# Editing an antibody Fv against a stress-response A/B barrel protein

The target is a stress-response A/B barrel domain-containing protein.

Target sequence: MGGKILRVTMFKIPGKENQLKLAENYKKLSTEALKDGKPYILSLQAGPTIEDSRSNGFTFVAKTEFASLEDMKYYDDEDQVHLSLKKTALQMNIQEIVILYAEPLVTL

Starting Fv, numbered sequentially along each chain: VH: EVTLKESGPALVKPTQTLTLTCTFSGFSLSTSDVGVGWIRQPPGKALEWLANILWNDSLGYNPSLKNRLTISKDTSKNQVVLTMTNMDPVDTATYYCARRYLLGYDVWGQGTMVTVSS VL: DIQMTQSPSSLSASVGDRVTITCLASEDVYITVAWYQQKPGKAPKLLIYAVDLLQSGVPSRFSGSGSGTDYTLTISSLQPEDFATYYCQQSYGKTGTFGGGTKVEIK

Co-folded model of the target and the binder:
């Protein structure tokens, strides 16, 4: 219960082809990301946004969940599959990235 | 335009604590994959990485100096502070702060020379 | 502790030569290797990041390659302004270790 981290990453990526390529990289991440040889990402959902003026130009969203802040920091700093995703994303003409993460206070 | 500037004392006596402030503009430490690091260079010697702090509060310290270093940030002031305890003449160096963007230090301050002598 | 062993420590070359500088990591550092140029009295300047990505404004004669523990900076045709010291750096995990540097002297 306590200690879980919800993370939302939003991207401004022009071009649907790059958005689908990013989704493929998130799919690879969902199957290959390991910590100490074990899966550690509790859930992962990612895809192009549905058009809406309130999205402020963001075209892709990823939602990840971790058991702890330590696991999220490993994801950012040490996970080689995630590092490879970041390198690939640098080449996609990304105009903006926003990352938010929090301990959920409300869960259904 | 991204800039960083180091500030702190030019002269420190042995055993004293050094406090250096990096003041930056043109970016925020709340921006994803951004960080600030400290690197020093003794006169005529190689670069030595000291510490960094990332947007996500992840901290890194040079293992051989870990017990002497503390790094902190104040995002509202666009500042990062390095504290180094128990200074010794061998710590005489130019101290740089630099922005880390993803996988590289892409913008550097001009550096500040710190001399440790009695 | 991740060590970065850079070689050679110095070299001399002529304008137009192909120059290769090698950096050996003590363990796998994945895609976190960067290369810097430093001229006397100046702050370092980023050349290459993520192993092989060229920083904006850096001439295309500079390139990076490598994987695992072995990394290389190449200057395809040395120019007079390339007289400098070059450093590799890893940024894997929570550290940012620099190599010992390579001083490039123009004959």
């Amino acid at each position: 219960m306590g200690g879980k981290i919800l993370r939302v990453t939003m991207f401004k990526i022009p071009g649907k082809e790059n958005q689908l390529k990013l989704a493929e990289n998130y799919k690879k991440l969902s199957t290959e990301a390991l910590k100490d040889g074990k899966p550690y990402i509790l859930s992962l959902q990612a895809g192009p946004t549905i058009e809406d003026s309130r999205s402020n130009g963001f075209t892709f969203v990823a939602k990840t969940e971790f058991a702890s802040l330590e696991d999220m920091k490993y994801y950012d700093d040490e996970d080689q599959v995630h590092l490879s995703l970041k390198k690939t994303a640098l080449q996609m003409n990304i105009q903006e990235i926003v990352i938010l993460y929090a301990e959920p206070l409300v869960t259904l | 335009e991204v800039t960083l500037k180091e500030s702190g004392p030019a002269l420190v006596k042995p055993t004293q604590t050094l406090t250096l402030t990096c003041t930056f503009s043109g970016f925020s430490l709340s921006t994803s994959d951004v960080g600030v690091g400290w690197i020093r260079q003794p006169p005529g010697k190689a670069l030595e990485w000291l510490a960094n702090i990332l947007w996500n509060d992840s901290l890194g310290y040079n293992p051989s100096l870990k017990n002497r270093l503390t790094i902190s940030k104040d995002t509202s002031k666009n500042q990062v502070v390095l504290t180094m305890t128990n200074m010794d003449p061998v710590d005489t160096a130019t101290y740089y702060c630099a922005r880390r963007y993803l996988l590289g230090y892409d913008v550097w301050g001009q550096g500040t020379m710190v001399t440790v002598s009695s | 502790d991740i060590q970065m062993t850079q070689s050679p420590s110095s070299l001399s070359a002529s304008v137009g030569d192909r120059v290769t500088i090698t950096c050996l990591a003590s363990e796998d550092v994945y895609i976190t290797v960067a290369w810097y140029q430093q001229k006397p009295g100046k702050a370092p300047k980023l050349l290459i990041y993520a192993v092989d990505l060229l920083q904006s404004g850096v001439p295309s004669r500079f390139s990076g390659s490598g994987s695992g523990t072995d990394y290389t900076l190449t200057i395809s045709s040395l120019q007079p302004e390339d007289f400098a010291t070059y450093y590799c750096q890893q940024s894997y995990g929570k550290t940012g270790t620099f190599g010992g540097g390579t001083k490039v002297e123009i004959k």

All structures and binding effects described here are computed predictions, not measurements.

## Mutant 1: heavy-chain D33G

If heavy-chain D33G is introduced, the predicted verdict for binding is a large impairment. In the starting design, this CDR-H1 aspartate forms a salt bridge with target K86. Glycine removes the charge and makes the backbone more flexible, and either change may explain why the mutant cannot be placed reliably on the target. The starting design remains the parent, the best design so far and the base for the next edit.

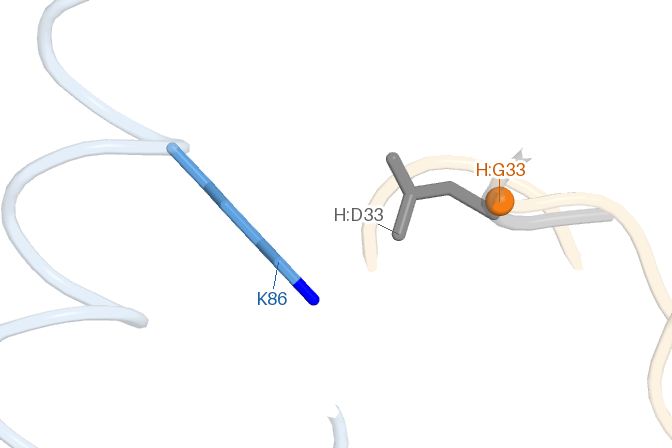
Heavy-chain D33G is laid onto the parent's pose beside target K86, with the old side chain gray, the new residue orange and the target blue. Dashes in these pictures mark polar contacts in a single prediction; the description keeps to bonds found in a majority of the models.

## Mutant 2: heavy-chain S32F

Heavy-chain S32F seems to matter little for predicted binding. The CDR-H1 serine only grazes target I99, whereas phenylalanine rests against target K86 and I99. The contacts do not explain why this brings no gain, and the parent is unchanged.

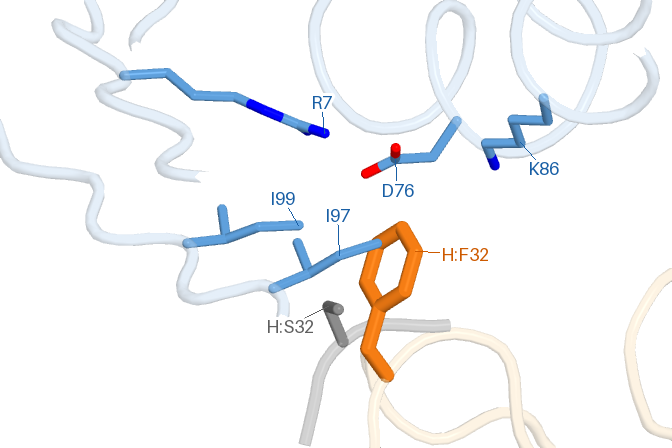
Heavy-chain S32F is shown with target R7, D76, K86, I97 and I99.

## Mutant 3: heavy-chain L102F

Per the model, binding after heavy-chain L102F moves sharply upward relative to the parent. Leucine at this CDR-H3 position meets only target L90, while phenylalanine reaches target L83, K86, K87 and L90. These residues line one face of a helix, where two leucines and the hydrocarbon stems of two lysines offer a nonpolar surface. The broad ring probably covers it more fully. This mutant becomes the parent.

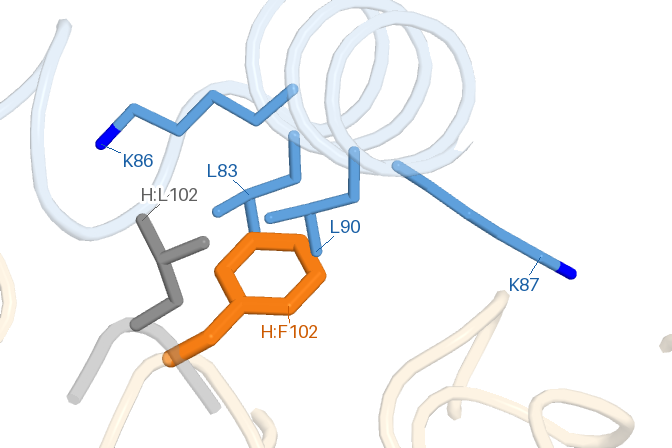
Heavy-chain L102F is shown with target L83, K86, K87 and L90.

## Mutant 4: light-chain I31W, V51D and L53F

Against this target, light-chain I31W, V51D and L53F together are predicted to be strongly unfavorable. In the parent, I31 of CDR-L1 lies against target L83 and K87. In CDR-L2, V51 brushes target K87, and L53 contacts target K87 and Q91.

The mutant has no dependable modelled pose. Two larger rings may crowd the helix, or the new charge may disturb the loop, but these effects cannot be separated. The edits are dropped.

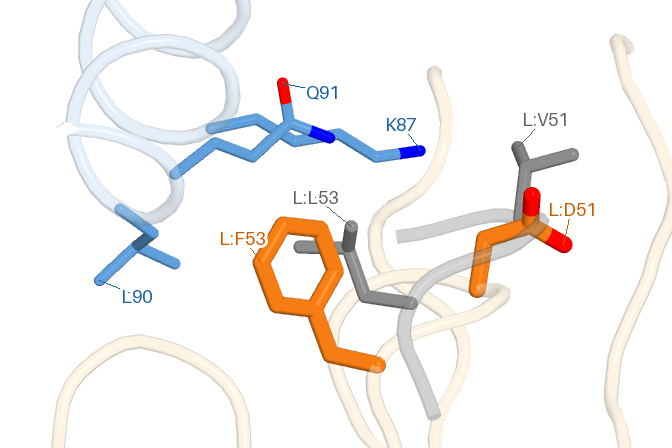
Light-chain L53F and V51D are shown with target K87, L90 and Q91.

## Mutant 5: light-chain T32L

Checked in silico, light-chain T32L looks like a major downgrade. The CDR-L1 threonine hardly reaches target Q80. Leucine gains a contact with target L83, but heavy-chain F102 loses that same residue, and heavy-chain W55 loses target D76. The longer side chain may compete for occupied space and shift the heavy chain. The parent keeps its threonine.

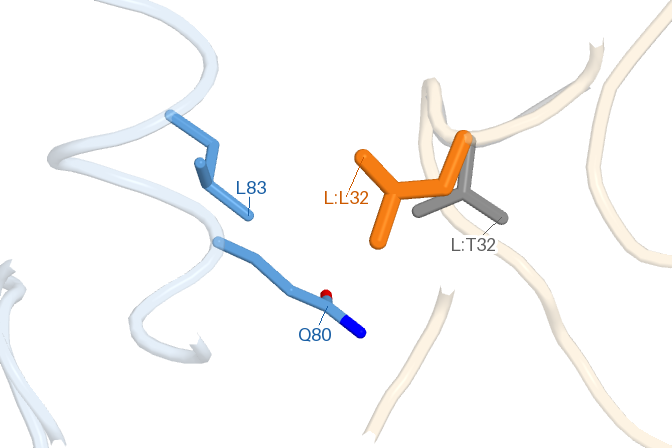
Light-chain T32L is shown with target Q80 and L83.

## Mutant 6: heavy-chain D33K, N56F and Y101R

For heavy-chain D33K, N56F and Y101R, the computed call is worse binding. Lysine at position 33 touches target I99 but gives up the salt bridge to target K86, whose charge it now shares. At position 56 in CDR-H2, phenylalanine keeps a backbone hydrogen bond to target K73 and spreads across target M72, K73, D76 and Y101, but loses the hydrogen bond to target D77. In CDR-H3, tyrosine 101 skims target L90, while arginine finds no lasting partner.

The lost polar interactions may outweigh the added packing, though no single edit can be blamed. None is kept.

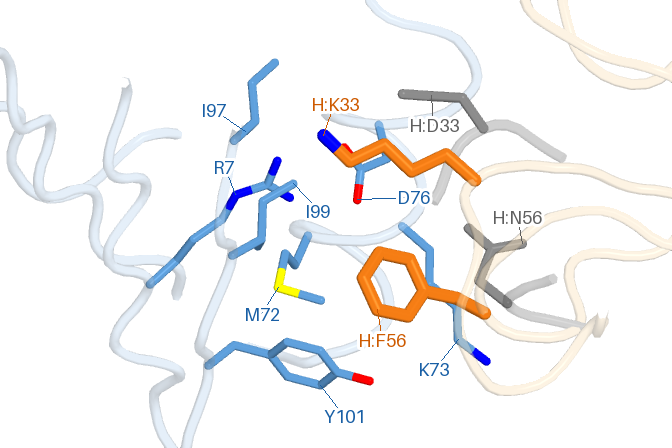
Heavy-chain N56F and D33K are shown with target residues including M72, K73, D76, I99 and Y101.

## Mutant 7: light-chain L53W

If light-chain L53W is introduced, binding is expected to be severely impaired. The CDR-L2 leucine fits against target K87 and Q91, but with tryptophan the model settles on no trustworthy complex. There may be too little room for a large ring, which would also fit the result of mutant 4. Leucine stays.

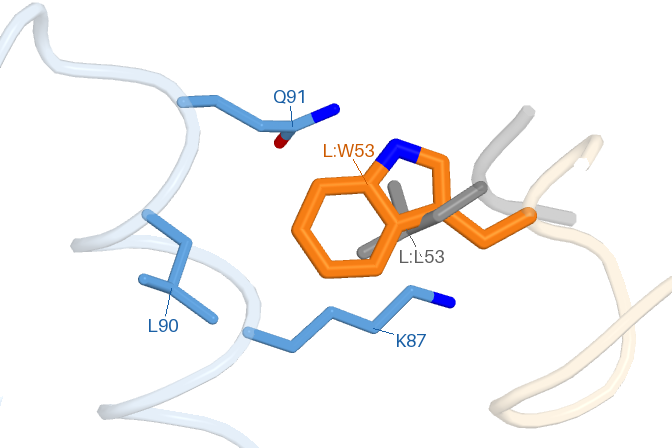
Light-chain L53W is shown with target K87, L90 and Q91.

## Mutant 8: light-chain Y30Q, I31H and D52E

Light-chain Y30Q, I31H and D52E seem to hurt predicted binding badly. In the parent, Y30 leans on target Q80, I31 covers target L83 and K87, and D52 forms a salt bridge with target K87. The edits make CDR-L1 more polar and lengthen the CDR-L2 acid by one carbon. The mutant's placement is too uncertain to show which change matters, and the parent stands.

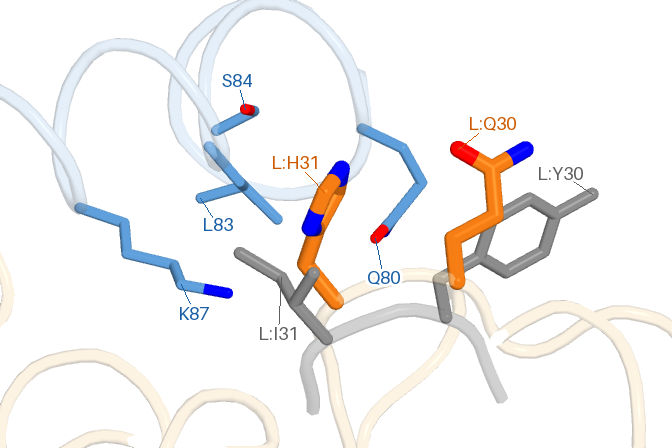
Light-chain I31H and Y30Q are shown with target Q80, L83, S84 and K87.

## Mutant 9: heavy-chain N56Y, light-chain Y30Q and A50Q

After heavy-chain N56Y with light-chain Y30Q and A50Q, modelled binding moves downward from the parent's. Heavy-chain Y56 still contacts target K73 and hydrogen-bonds to target D77, and adds packing against target D76, but lacks the backbone hydrogen bond to K73. Light-chain Q30 still meets target Q80, and Q50 in CDR-L2 preserves both the packing and the backbone hydrogen bond with target K87.

The cost may lie elsewhere: heavy-chain F102 loses target L83 and K86, and heavy-chain W55 trades target D76 for I99. The edits are not carried forward.

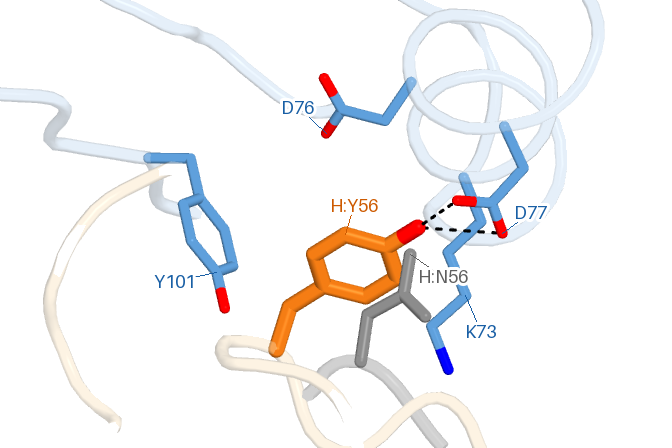
Heavy-chain N56Y is shown with target K73, D76, D77 and Y101.

## Mutant 10: heavy-chain S32I and Y101F, light-chain G93N

Heavy-chain S32I and Y101F with light-chain G93N are predicted to be favorable against the target. Two marginal contacts become steady packing, heavy-chain I32 against target I99 and heavy-chain F101 against target L90. In CDR-L3, where glycine has no consistent contact, N93 just reaches target E78. Better matching of nonpolar surfaces is a plausible reason, although none of these edits is tested alone. All three enter the parent.

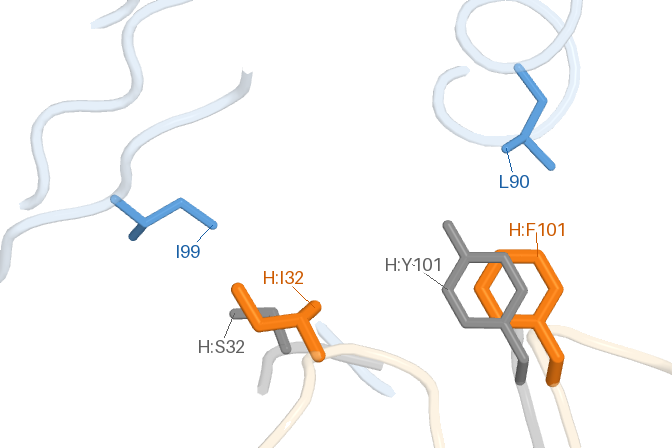
Heavy-chain Y101F and S32I are shown with target L90 and I99.

## Mutant 11: light-chain D52P

In silico, light-chain D52P looks like a steep downgrade. The CDR-L2 aspartate pairs with the charge of target K87, and the proline mutant yields no convincing bound arrangement. Proline cannot form that salt bridge and also restricts the backbone, so both may contribute. The aspartate is retained.

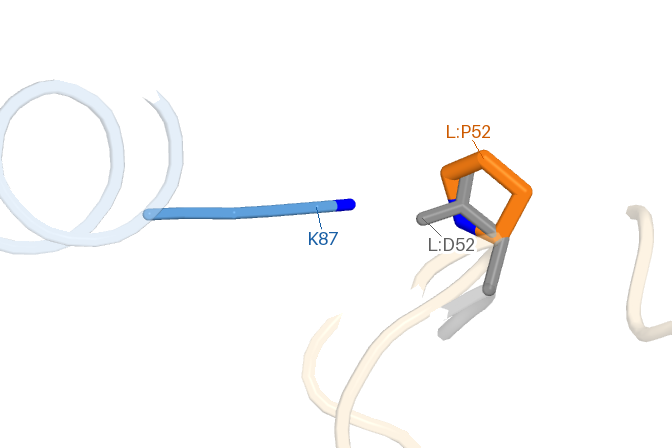
Light-chain D52P is laid onto the parent's pose beside target K87.

## Mutant 12: heavy-chain N56H

For heavy-chain N56H, the predicted call is essentially no difference. In the current parent, this CDR-H2 asparagine hydrogen-bonds to target D77. Histidine preserves that bond and adds packing and a backbone hydrogen bond with target K73, which suggests that reaching K73 brings little net benefit. The edit is not adopted.

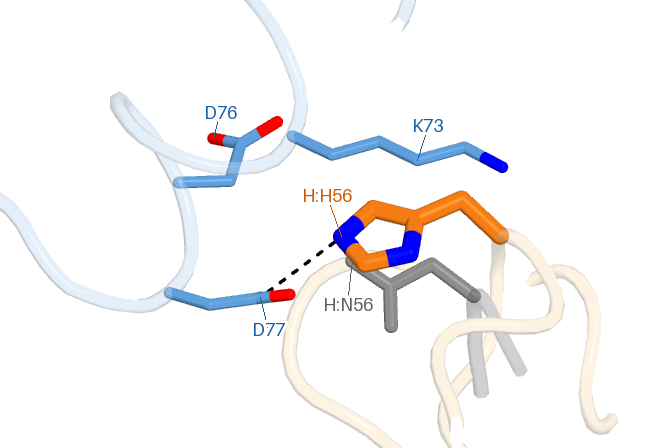
Heavy-chain N56H is shown with target K73, D76 and D77.

## Mutant 13: heavy-chain N56T

If heavy-chain N56T is introduced, the computed verdict for binding is improvement. Threonine keeps asparagine's hydrogen bond to target D77 and also nestles against target D76 and D77, while heavy-chain I32 gains target I97. Its compact pairing of a hydroxyl and a methyl group may let it bond and pack at close range. This mutant becomes the parent.

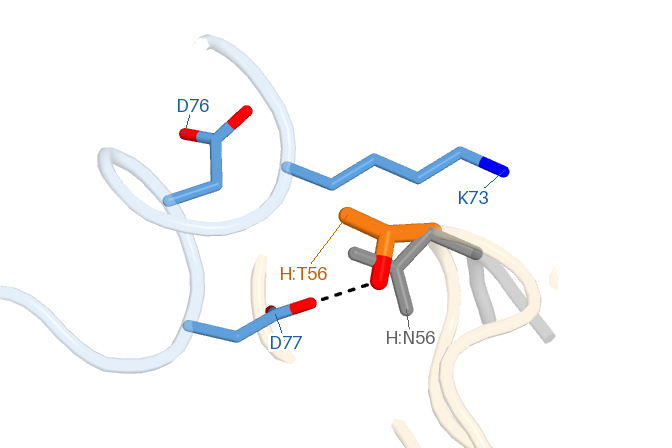
Heavy-chain N56T is shown with target K73, D76 and D77.

## Mutant 14: heavy-chain F102W

Heavy-chain F102W seems to hurt modelled binding greatly. Tryptophan in CDR-H3 meets target L83, K86, K87 and L90, just as phenylalanine does. Elsewhere on the heavy chain, however, I32 loses target I97, D33 loses its packing against target K86, and T56 exchanges target D76 for K73. The bigger ring probably nudges the neighboring loops out of position. Phenylalanine stays.

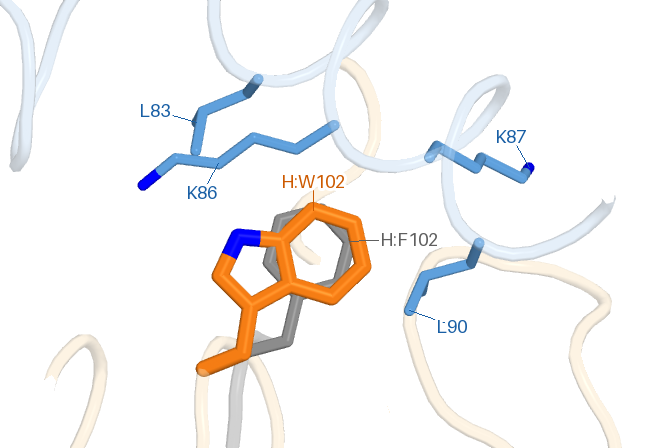
Heavy-chain F102W is shown with target L83, K86, K87 and L90.

## Mutant 15: heavy-chain I32S and F102L, light-chain Y30D

Per the model, binding after heavy-chain I32S and F102L with light-chain Y30D falls far below the parent's. Both heavy-chain edits restore starting residues: S32 loses target I97 and scarcely reaches I99, while L102 holds target K86 and L90 but not L83 or K87. Light-chain D30 only grazes target Q80, where tyrosine lies against it. Light-chain I31 gains target S84, and heavy-chain T56 loses target D76. Thinner packing at several sites is the likely cause, and the edits are discarded.

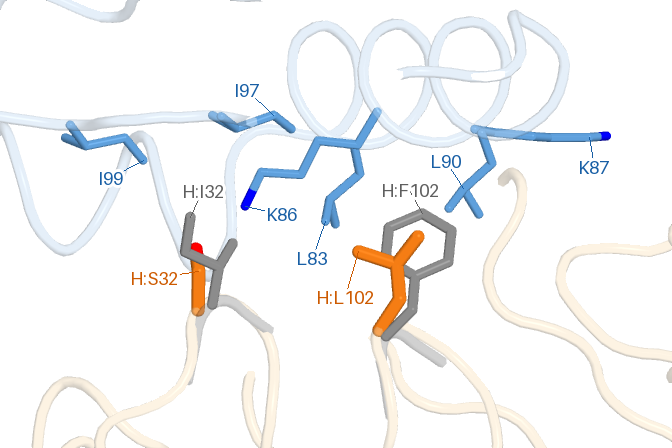
Heavy-chain F102L and I32S are shown with target L83, K86, K87, L90, I97 and I99.

## The resulting design

The best design is mutant 13, carrying heavy-chain S32I, N56T, Y101F and L102F and light-chain G93N. It is predicted to bind far better than the starting design, and its interface is modelled with confidence.

Final Fv: VH: EVTLKESGPALVKPTQTLTLTCTFSGFSLSTIDVGVGWIRQPPGKALEWLANILWTDSLGYNPSLKNRLTISKDTSKNQVVLTMTNMDPVDTATYYCARRFFLGYDVWGQGTMVTVSS VL: DIQMTQSPSSLSASVGDRVTITCLASEDVYITVAWYQQKPGKAPKLLIYAVDLLQSGVPSRFSGSGSGTDYTLTISSLQPEDFATYYCQQSYNKTGTFGGGTKVEIK

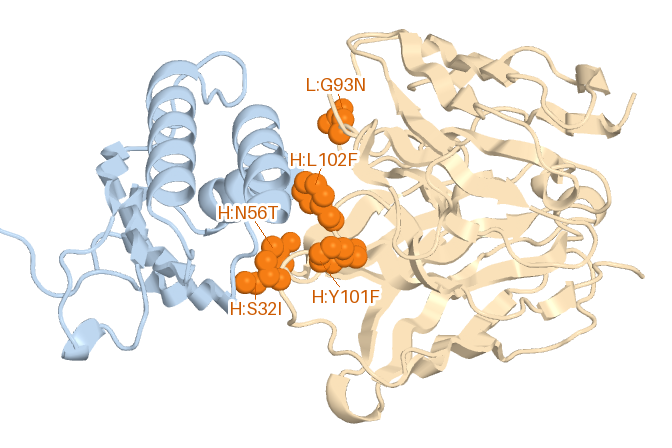
The final complex is shown with the target pale blue, the binder pale orange and the side chains that differ from the start as orange spheres.

## What this target wants from a binder

The predictions favor nonpolar coverage of the helix face formed by target L83, K86, K87 and L90. Phenylalanine at heavy-chain 102 suits it much better than leucine or tryptophan. They also favor an aspartate for each lysine, with heavy-chain D33 facing target K86 and light-chain D52 facing target K87.

Around this core, threonine is the best residue tried at heavy-chain 56, where it packs against target D76 and D77 and hydrogen-bonds to the latter. Heavy-chain I32 covers the target's strand residues I97 and I99, and heavy-chain F101 covers target L90, though their benefit is seen only together with light-chain G93N. The favored light chain keeps Y30 against target Q80 and modest side chains at I31, T32, A50 and L53, although only positions 32 and 53 among these are tested singly.

The predictions argue against removing either salt bridge, enlarging light-chain 32 or 53, or adding bulk that gains a local contact while displacing contacts elsewhere.